# Antibody variants against the FKBP-type domain of trigger factor

An aspartate sits on a loop beside a cluster of aromatic side chains in the FKBP-type PPIase domain of *Gluconobacter oxydans* trigger factor. Variants of an antibody Fv were compared at this site. All structures and outcomes were computed from models of the interface, not measured.

Target: GDVLCVDFVGKLDGTPFDGGTADDVNVEIGGEGFIPGFAEQMEGMKAGEERVINVTFPADYQAEELAGKAVTFDIKAKSLKKAVDP

Starting design: VH: EVQLVESGAEVKKPGSSVKVSCKASGYYNDFIVNHWVRQAPGQGLEWMGGILAYFEIAYYAQKFQGRVTITADESTSTAYMELSSLRSEDTAVYYCARPSSIKHIYLAVWGQGTTVTVSS VL: QSALTQPASVSGSLGQSVTISCTGTSSDVEYLKYVSWYQQHPGKAPNLMIYETNRASGVSNRFSGSKSGNTASLTISGLQAEDEADYYCSSEAERNRFVFGGGTKLTVL

Structure prediction before any mutation:
């Protein structure tokens, strides 16, 4: 339910890759969006915290340059917003 | 050898919207940022925005904020740019462009351009 | 105000060299990153020529790029008739946001 606002930089073999870097991204903690394991690894992050997470793309992933590859994401949490009922 | 094929030319009235498509063929990589660049007659290139297709995170030039929407459909390898509240000064050729691989951010591949004419 | 400034036109004779400049404002110097140069012939889409100081695939070694401070330069040596075109520089202004210079028309005399 809670939403973490992050900046992230994705890296393949230590080098940032195109399409893997973004600012001000809202990630729902416990959500199923993005690459498997992406949102889960941000659980417990607080505003101002930095974390490196590790993601391995499925072997049959559409993006051939990433299929089966292990990448890292450098995460910077900027804010945490609590879920708001209508 | 990625190729980008854009949708056909459009003639629009002021106040309407246009949605241009850009289909990738050949190698496809939905982590690549798809960019939109326009060029009015006799003018220079103007970056409008782009999208990180996998994350569906779009970035817009300040000038177009609120009027442009950029989206992508992974299942068809297609990016879209929709420009609303059209004015005569929006008459231009609209290009899509992207890197050739995830290791480059530079616009190595360009569509053929879509001419949009806004006339009363 | 334009974020990247290019001369409106440059000219040179066959066989000579020309240099086209691309200058950012002071705030854009910190963002004058991932500089690239595009060539555009009339009626055609732009074509990537230079990224940073590297030539794109298939581009003649007559084209070179350099950068110093808040200015990037495209140098074309051994001018040929087909080099007559418009040239645009581009830079990342903020993460994932790009800007183009106003363009330079190269006339080969």
């Amino acid at each position: 339910g809670d939403v973490l606002c992050v900046d992230f930089v994705g890296k393949l073999d230590g080098t940032p890759f195109d399409g893997g870097t973004a600012d001000d991204v809202n990630v729902e903690i416990g959500g199923e969006g993005f690459i498997p394991g992406f949102a889960e690894q941000m659980e417990g992050m607080k505003a101002g915290e930095e974390r490196v997470i590790n993601v391995t793309f499925p072997a049959d992933y559409q993006a051939e340059e990433l299929a089966g590859k292990a990448v890292t994401f450098d995460i910077k949490a900027k804010s945490l917003k609590k879920a708001v009922d209508p | 050898e990625v190729q980008l094929v854009e949708s056909g030319a459009e003639v629009k009235k002021p106040g309407s919207s246009v949605k241009v498509s850009c289909k990738a063929s050949g190698y496809y990589n939905d982590f690549i940022v798809n960019h939109w660049v326009r060029q009015a007659p006799g003018q220079g290139l103007e970056w409008m925005g782009g999208i990180l297709a996998y994350f569906e995170i779009a970035y817009y030039a300040q000038k177009f904020q609120g009027r442009v929407t950029i989206t992508a459909d992974e299942s068809t390898s297609t990016a879209y740019m929709e420009l609303s509240s059209l004015r005569s000064e929006d008459t231009a050729v609209y290009y899509c462009a992207r890197p050739s691989s995830i290791k480059h951010i530079y616009l190595a591949v360009w569509g053929q351009g879509t001419t949009v004419t806004v006339s009363s | 105000q334009s974020a990247l400034t290019q001369p409106a036109s440059v000219s040179g004779s066959l066989g000579q060299s020309v240099t086209i400049s691309c200058t950012g404002t002071s705030s854009d110097v910190e963002y004058l990153k991932y500089v690239s140069w595009y060539q555009q012939h009339p009626g055609k889409a732009p074509n990537l020529m230079i990224y940073e100081t590297n030539r794109a695939s298939g581009v003649s070694n007559r084209f070179s790029g350099s950068k110093s401070g808040n200015t990037a330069s495209l140098t074309i040596s051994g001018l040929q008739a087909e080099d007559e075109a418009d040239y645009y520089c581009s830079s990342e202004a903020e993460r994932n946001r790009f800007v183009f210079g106003g363009g330079t028309k190269l006339t080969v005399l």

Heavy- and light-chain residues carry the prefixes H: and L:, and target residues carry none. Numbering is sequential along each chain.

## Round 1

H:Val33→Ile/L:Ala93→Pro changed a valine whose backbone hydrogen-bonded to the loop aspartate, Asp18, and an alanine with no stable contact. Predicted affinity improved, and both mutations were kept. Neither new residue held a stable contact. The H:Tyr28 backbone gained a hydrogen bond to Gln62, but other bonds were lost and L:Glu92 approached Asp18, so the contacts did not explain the gain.

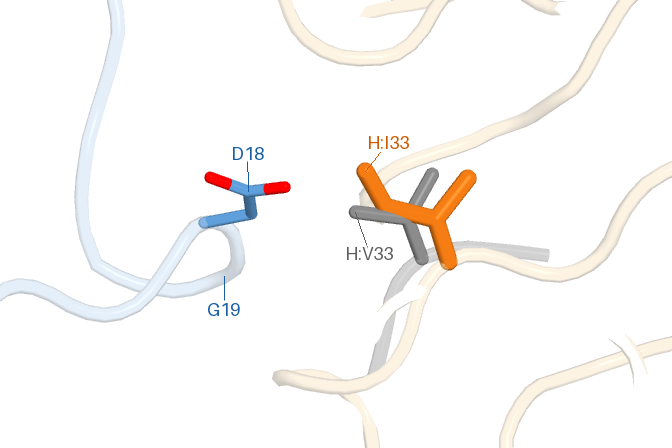
H:Val33→Ile near Asp18 and Gly19, with the old side chain gray, the new one orange and target residues blue. Dashes in these pictures mark polar contacts in a single prediction; the text follows the consensus of the predictions, so the two can differ.

## Round 2

H:Asp30→Pro/H:Asn34→Thr/H:Leu52→Ile/L:Arg95→Ser came next. H:Asp30 had hydrogen-bonded to Tyr61, H:Leu52 had rested on Gly19, and L:Arg95 had touched Thr21 and paired with Asp23; H:Asn34 had no lasting contact. The modelled binder ended up weaker. H:Ile52 still met Gly19, but the hydrogen bond and salt bridge disappeared, and either loss may have contributed.

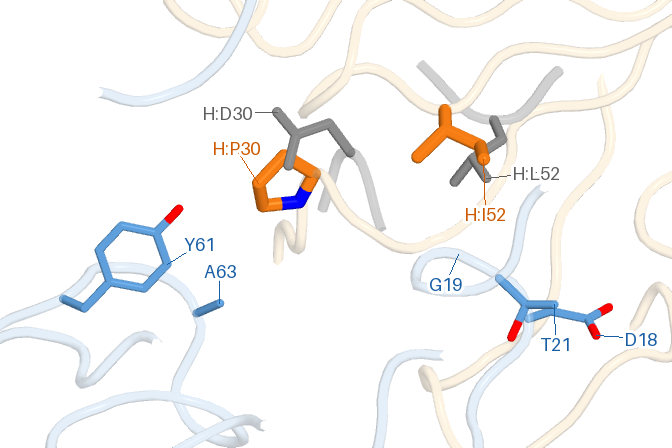
H:Leu52→Ile/H:Asp30→Pro with Gly19, Tyr61 and Ala63.

## Round 3

H:Phe31→Leu replaced a CDR-H1 ring lying against Phe57, Tyr61 and Leu66. The variant behaved as a poorer binder in the prediction. Leucine only grazed Gln62, and H:Tyr54 lost Phe34, suggesting that the smaller side chain could not replace the ring on this hydrophobic surface.

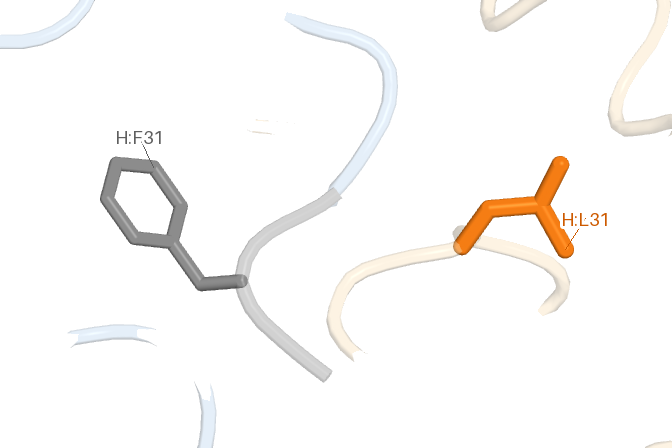
H:Phe31→Leu, with the old binder overlaid on the new pose.

## Round 4

In H:Tyr27→Ile/H:Tyr54→Thr/H:Ser101→Gln/H:Ile102→Phe, all heavy-chain CDRs changed. H:Tyr27 had contacted Gln62 and Ala63, and H:Tyr54 Phe34 and Ile35. H:Ser101 had brushed Glu65, while H:Ile102 lay against Phe17, Glu65 and Leu66.

Modelling suggested much looser binding and gave no reliable pose. Removing a ring at H:54 or crowding H:102 could have been responsible, but there were no contacts to check.

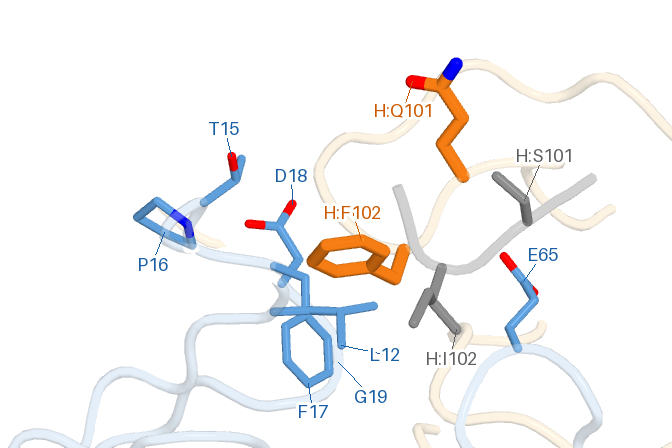
H:Ile102→Phe/H:Ser101→Gln overlaid on the earlier pose, near Leu12, Phe17 and Glu65.

## Round 5

L:Glu92→Arg reversed the charge of a CDR-L3 residue close to Asp18. Carrying it, the binder improved in predicted binding, and the mutation was retained. Arginine formed a salt bridge with Asp18. Turning repulsion into attraction probably outweighed the loss of the H:Tyr28 bond to Gln62 and of H:Ile105 packing on Asp18.

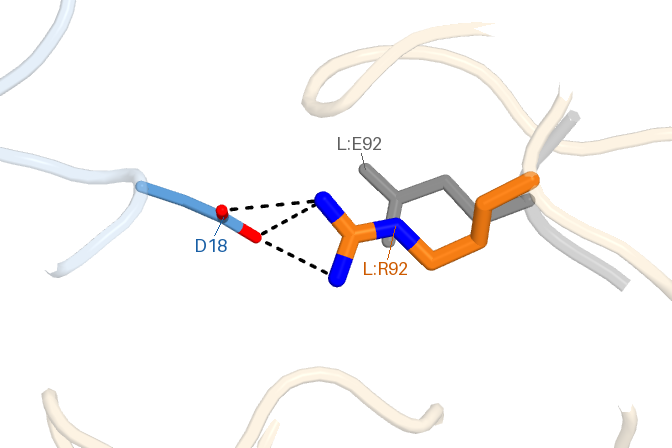
L:Glu92→Arg beside Asp18.

## Round 6

H:Tyr54→Trp/H:Lys103→Arg/H:His104→Ser/L:Asn96→His followed. H:Tyr54 had touched Phe34 and Ile35 and bonded to the Ile35 backbone, while H:Lys103 had met Leu12 and paired with Asp13. The other two had no persistent contacts. Computed affinity increased, and this became the best design so far.

Tryptophan settled against Phe17, Ile35, Phe57, Leu66 and Phe73, while H:Phe31 left Phe57 and Tyr61. H:Arg103 kept the salt bridge and added a hydrogen bond to the Leu12 backbone. L:His96 lay against Asp18 and bonded to the Thr21 backbone, whereas H:Ser104 remained unengaged. The larger indole plausibly filled the hydrophobic pocket better, although no mutation was isolated.

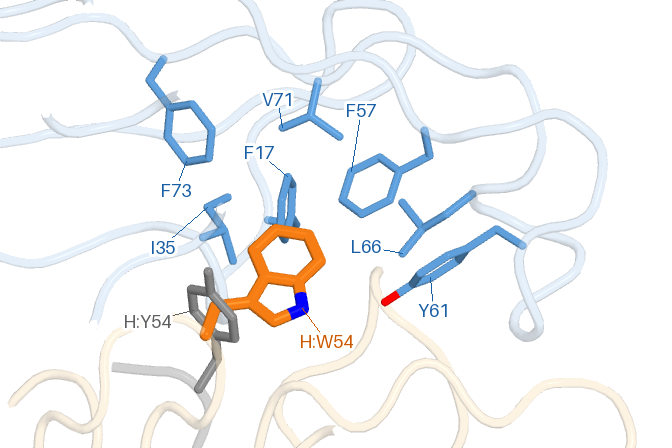
H:Tyr54→Trp among Phe17, Ile35, Phe57, Leu66 and Phe73.

## Round 7

H:Tyr28→Met/H:Phe55→Met/H:Ile102→Phe/H:Arg103→Met spanned the site. H:Tyr28 had touched Glu64, and H:Phe55 had sat among Phe8, Phe34, Phe38 and Phe73. H:Ile102 had contacted Leu12, Phe17, Glu65 and Leu66, and H:Arg103 had paired with Asp13.

Predicted affinity was severely compromised, and the binder could not be placed with confidence. Lost aromatic packing, lost charge and extra bulk at H:102 were all possible causes.

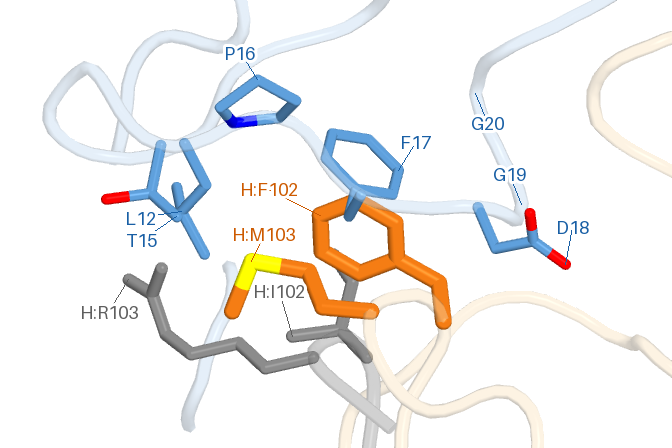
H:Arg103→Met/H:Ile102→Phe overlaid on the earlier pose, near Leu12, Phe17 and Asp18.

## Round 8

H:Tyr28→Asp/H:Ile32→Ser/H:Ile33→Tyr/H:Ile102→Asn altered the tyrosine on Glu64 and three isoleucines that together covered Phe17, Asp18 and Gly19. The binder ended up far weaker in the prediction, with an uncertain pose. Polar replacements at H:32 and H:102 may have stripped nonpolar cover from Phe17, and H:Asp28 may have repelled Glu64.

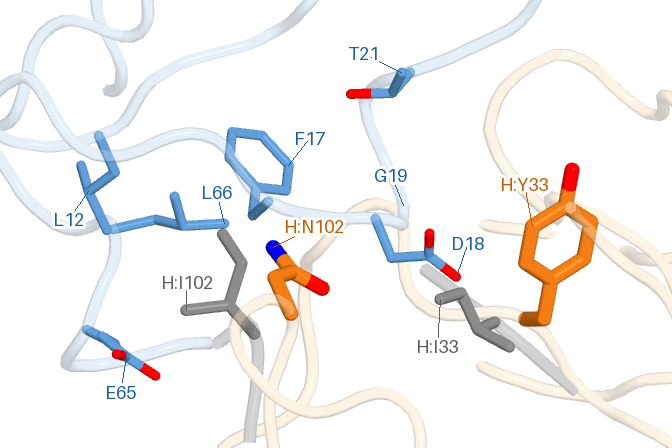
H:Ile102→Asn/H:Ile33→Tyr overlaid on the earlier pose, near Phe17, Asp18 and Leu66.

## Round 9

H:Trp54→Tyr/L:Arg95→Lys changed the pocket tryptophan and an arginine that now touched Thr21 and paired with Asp18. The variant behaved as a weaker binder in the model. Tyrosine reached Ile35, Phe57 and Tyr61 but not Phe17, Leu66 or Phe73, and lysine paired with Asp23 instead of Asp18. Either the reduced pocket filling or the relocated salt bridge could account for the result.

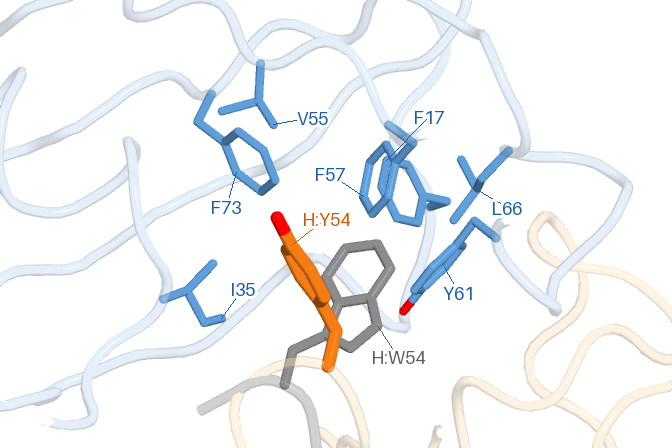
H:Trp54→Tyr among Phe17, Ile35, Phe57 and Tyr61.

## Round 10

H:Asn29→Ser/L:Arg92→His/L:Arg95→Gln/L:His96→Ala replaced an asparagine skimming Gln62 and Ala63, along with the CDR-L3 residues around Asp18. The modelled complex suggested greatly loosened binding. The pose moved, leaving H:Ser29 and L:His92 without stable partners, L:Gln95 on Asp23, and L:Ala96 on Thr21 and Ala22. Losing the salt bridges to Asp18 was a likely contributor.

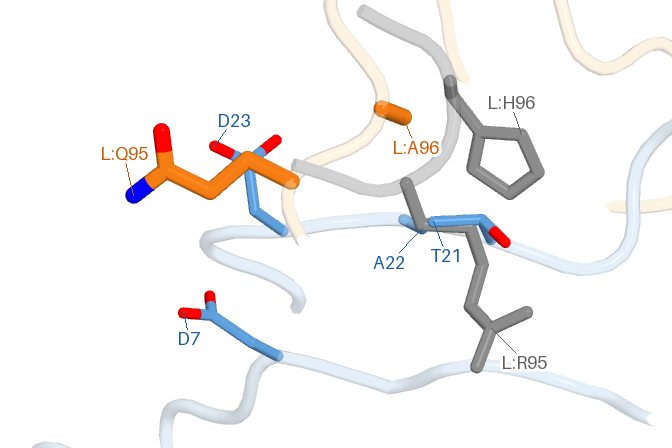
L:Arg95→Gln/L:His96→Ala near Thr21, Ala22 and Asp23, with the old binder overlaid on the new pose.

## Round 11

H:Trp54→Tyr/H:Arg103→Glu/L:Arg92→Tyr/L:Arg95→Lys changed the pocket tryptophan and the arginines paired with Asp13 and Asp18. With these mutations, predicted binding was heavily impaired. The binder repositioned, with H:Tyr54 on Phe34, H:Glu103 on Pro58, L:Tyr92 on Gln62 and L:Lys95 just reaching Glu64. The reduced positive charge probably suited the acidic loop poorly, compounding the mutations shared with round 9.

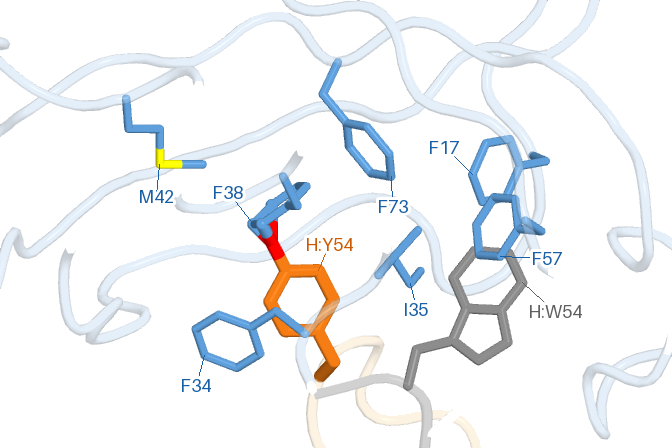
H:Trp54→Tyr with Phe17, Phe34, Ile35 and Phe38.

## Round 12

H:Asp30→His/H:Ile33→Leu/H:Trp54→Tyr/H:Phe55→Ile involved an aspartate near Glu65, an isoleucine on Asp18 and Gly19, and both CDR-H2 rings in the pocket. Computed affinity decreased sharply, and no dependable pose emerged. Shrinking both aromatic residues may have cost more than any relief of repulsion with Glu65 could repay.

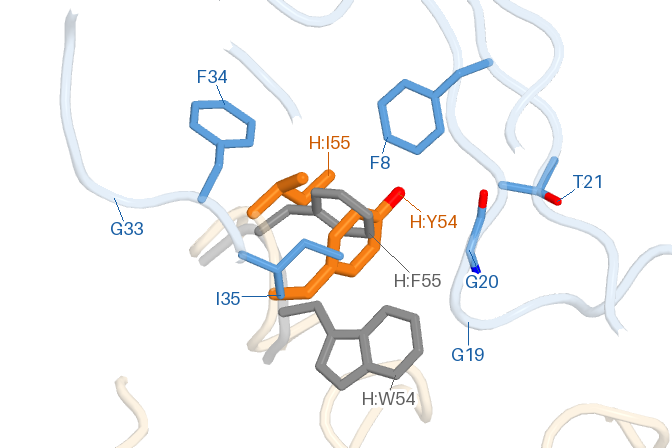
H:Trp54→Tyr/H:Phe55→Ile overlaid on the earlier pose, near Phe8, Phe34 and Ile35.

## Round 13

H:Asn29→Thr changed a CDR-H1 residue in marginal contact with Gln62 and Ala63. Predicted affinity was compromised. Threonine still grazed Ala63, and so small a change in contacts did not explain the outcome.

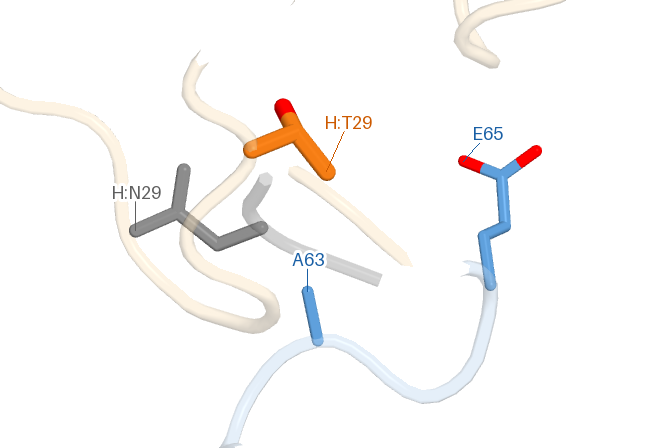
H:Asn29→Thr near Ala63 and Glu65, with the old binder overlaid on the new pose.

## Round 14

H:Ile105→Lys put a positive charge on a CDR-H3 residue resting against Asp18. The modelled binder ended up weaker. Lysine did form a salt bridge with Asp18, but H:Ile33 lost that residue and H:Ile102 lost Leu12. With L:Arg92 and L:Arg95 already there, another cation probably added too little to offset the disturbed packing.

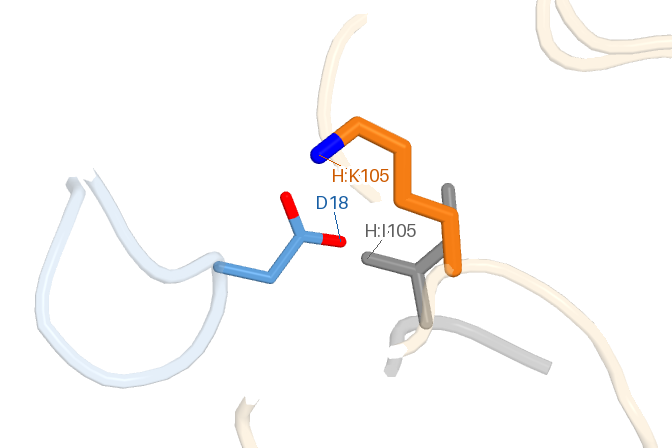
H:Ile105→Lys beside Asp18.

## Round 15

H:Tyr28→Ser/L:Arg92→Asp replaced the ring on Glu64 and an arginine paired with Asp18. The variant behaved as a far poorer binder in the prediction. Neither new residue kept a stable contact, and the salt bridge from H:Arg103 to Asp13 also disappeared. An acid at L:92 was probably unfavorable, consistent with round 5, though losing the tyrosine may also have mattered.

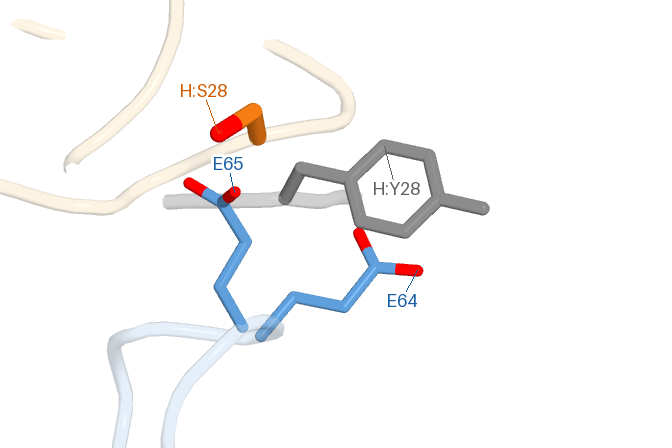
H:Tyr28→Ser near Glu64 and Glu65.

## The best design and what the target favored

The round 6 design was best overall, with far better predicted binding than the start. It carried H:Val33→Ile/H:Tyr54→Trp/H:Lys103→Arg/H:His104→Ser/L:Glu92→Arg/L:Ala93→Pro/L:Asn96→His, and its interface was modelled with confidence.

Final design: VH: EVQLVESGAEVKKPGSSVKVSCKASGYYNDFIINHWVRQAPGQGLEWMGGILAWFEIAYYAQKFQGRVTITADESTSTAYMELSSLRSEDTAVYYCARPSSIRSIYLAVWGQGTTVTVSS VL: QSALTQPASVSGSLGQSVTISCTGTSSDVEYLKYVSWYQQHPGKAPNLMIYETNRASGVSNRFSGSKSGNTASLTISGLQAEDEADYYCSSRPERHRFVFGGGTKLTVL

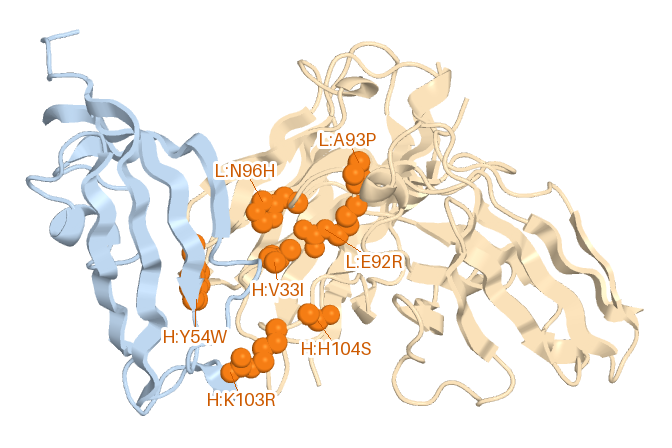
The final complex, with the target pale blue, the binder pale orange and side chains that differ from the start as orange spheres.

The predictions favored large aromatics in the hydrophobic pocket: tryptophan at H:54 against Phe17, Ile35, Phe57, Leu66 and Phe73, and phenylalanine at H:55 toward Phe8, Phe34 and Phe38. Isoleucines at H:32, H:33, H:102 and H:105 covered the stretch from Phe17 to Gly19, and tyrosines at H:27 and H:28 rested on Glu64. The acidic loop was best matched by arginines, at L:92 and L:95 for Asp18 and at H:103 for Asp13, with L:His96 alongside. Among these preferences, only L:Arg92 and H:Ile105 were supported by single mutations.

The predictions disfavored an acid at L:92, a further cation at H:105, threonine at H:29 and, before the tryptophan was present, leucine at H:31. They also disfavored combinations that shrank the pocket aromatics, replaced H:Ile102 with a bulkier or polar residue, or removed the arginines facing Asp13 and Asp18.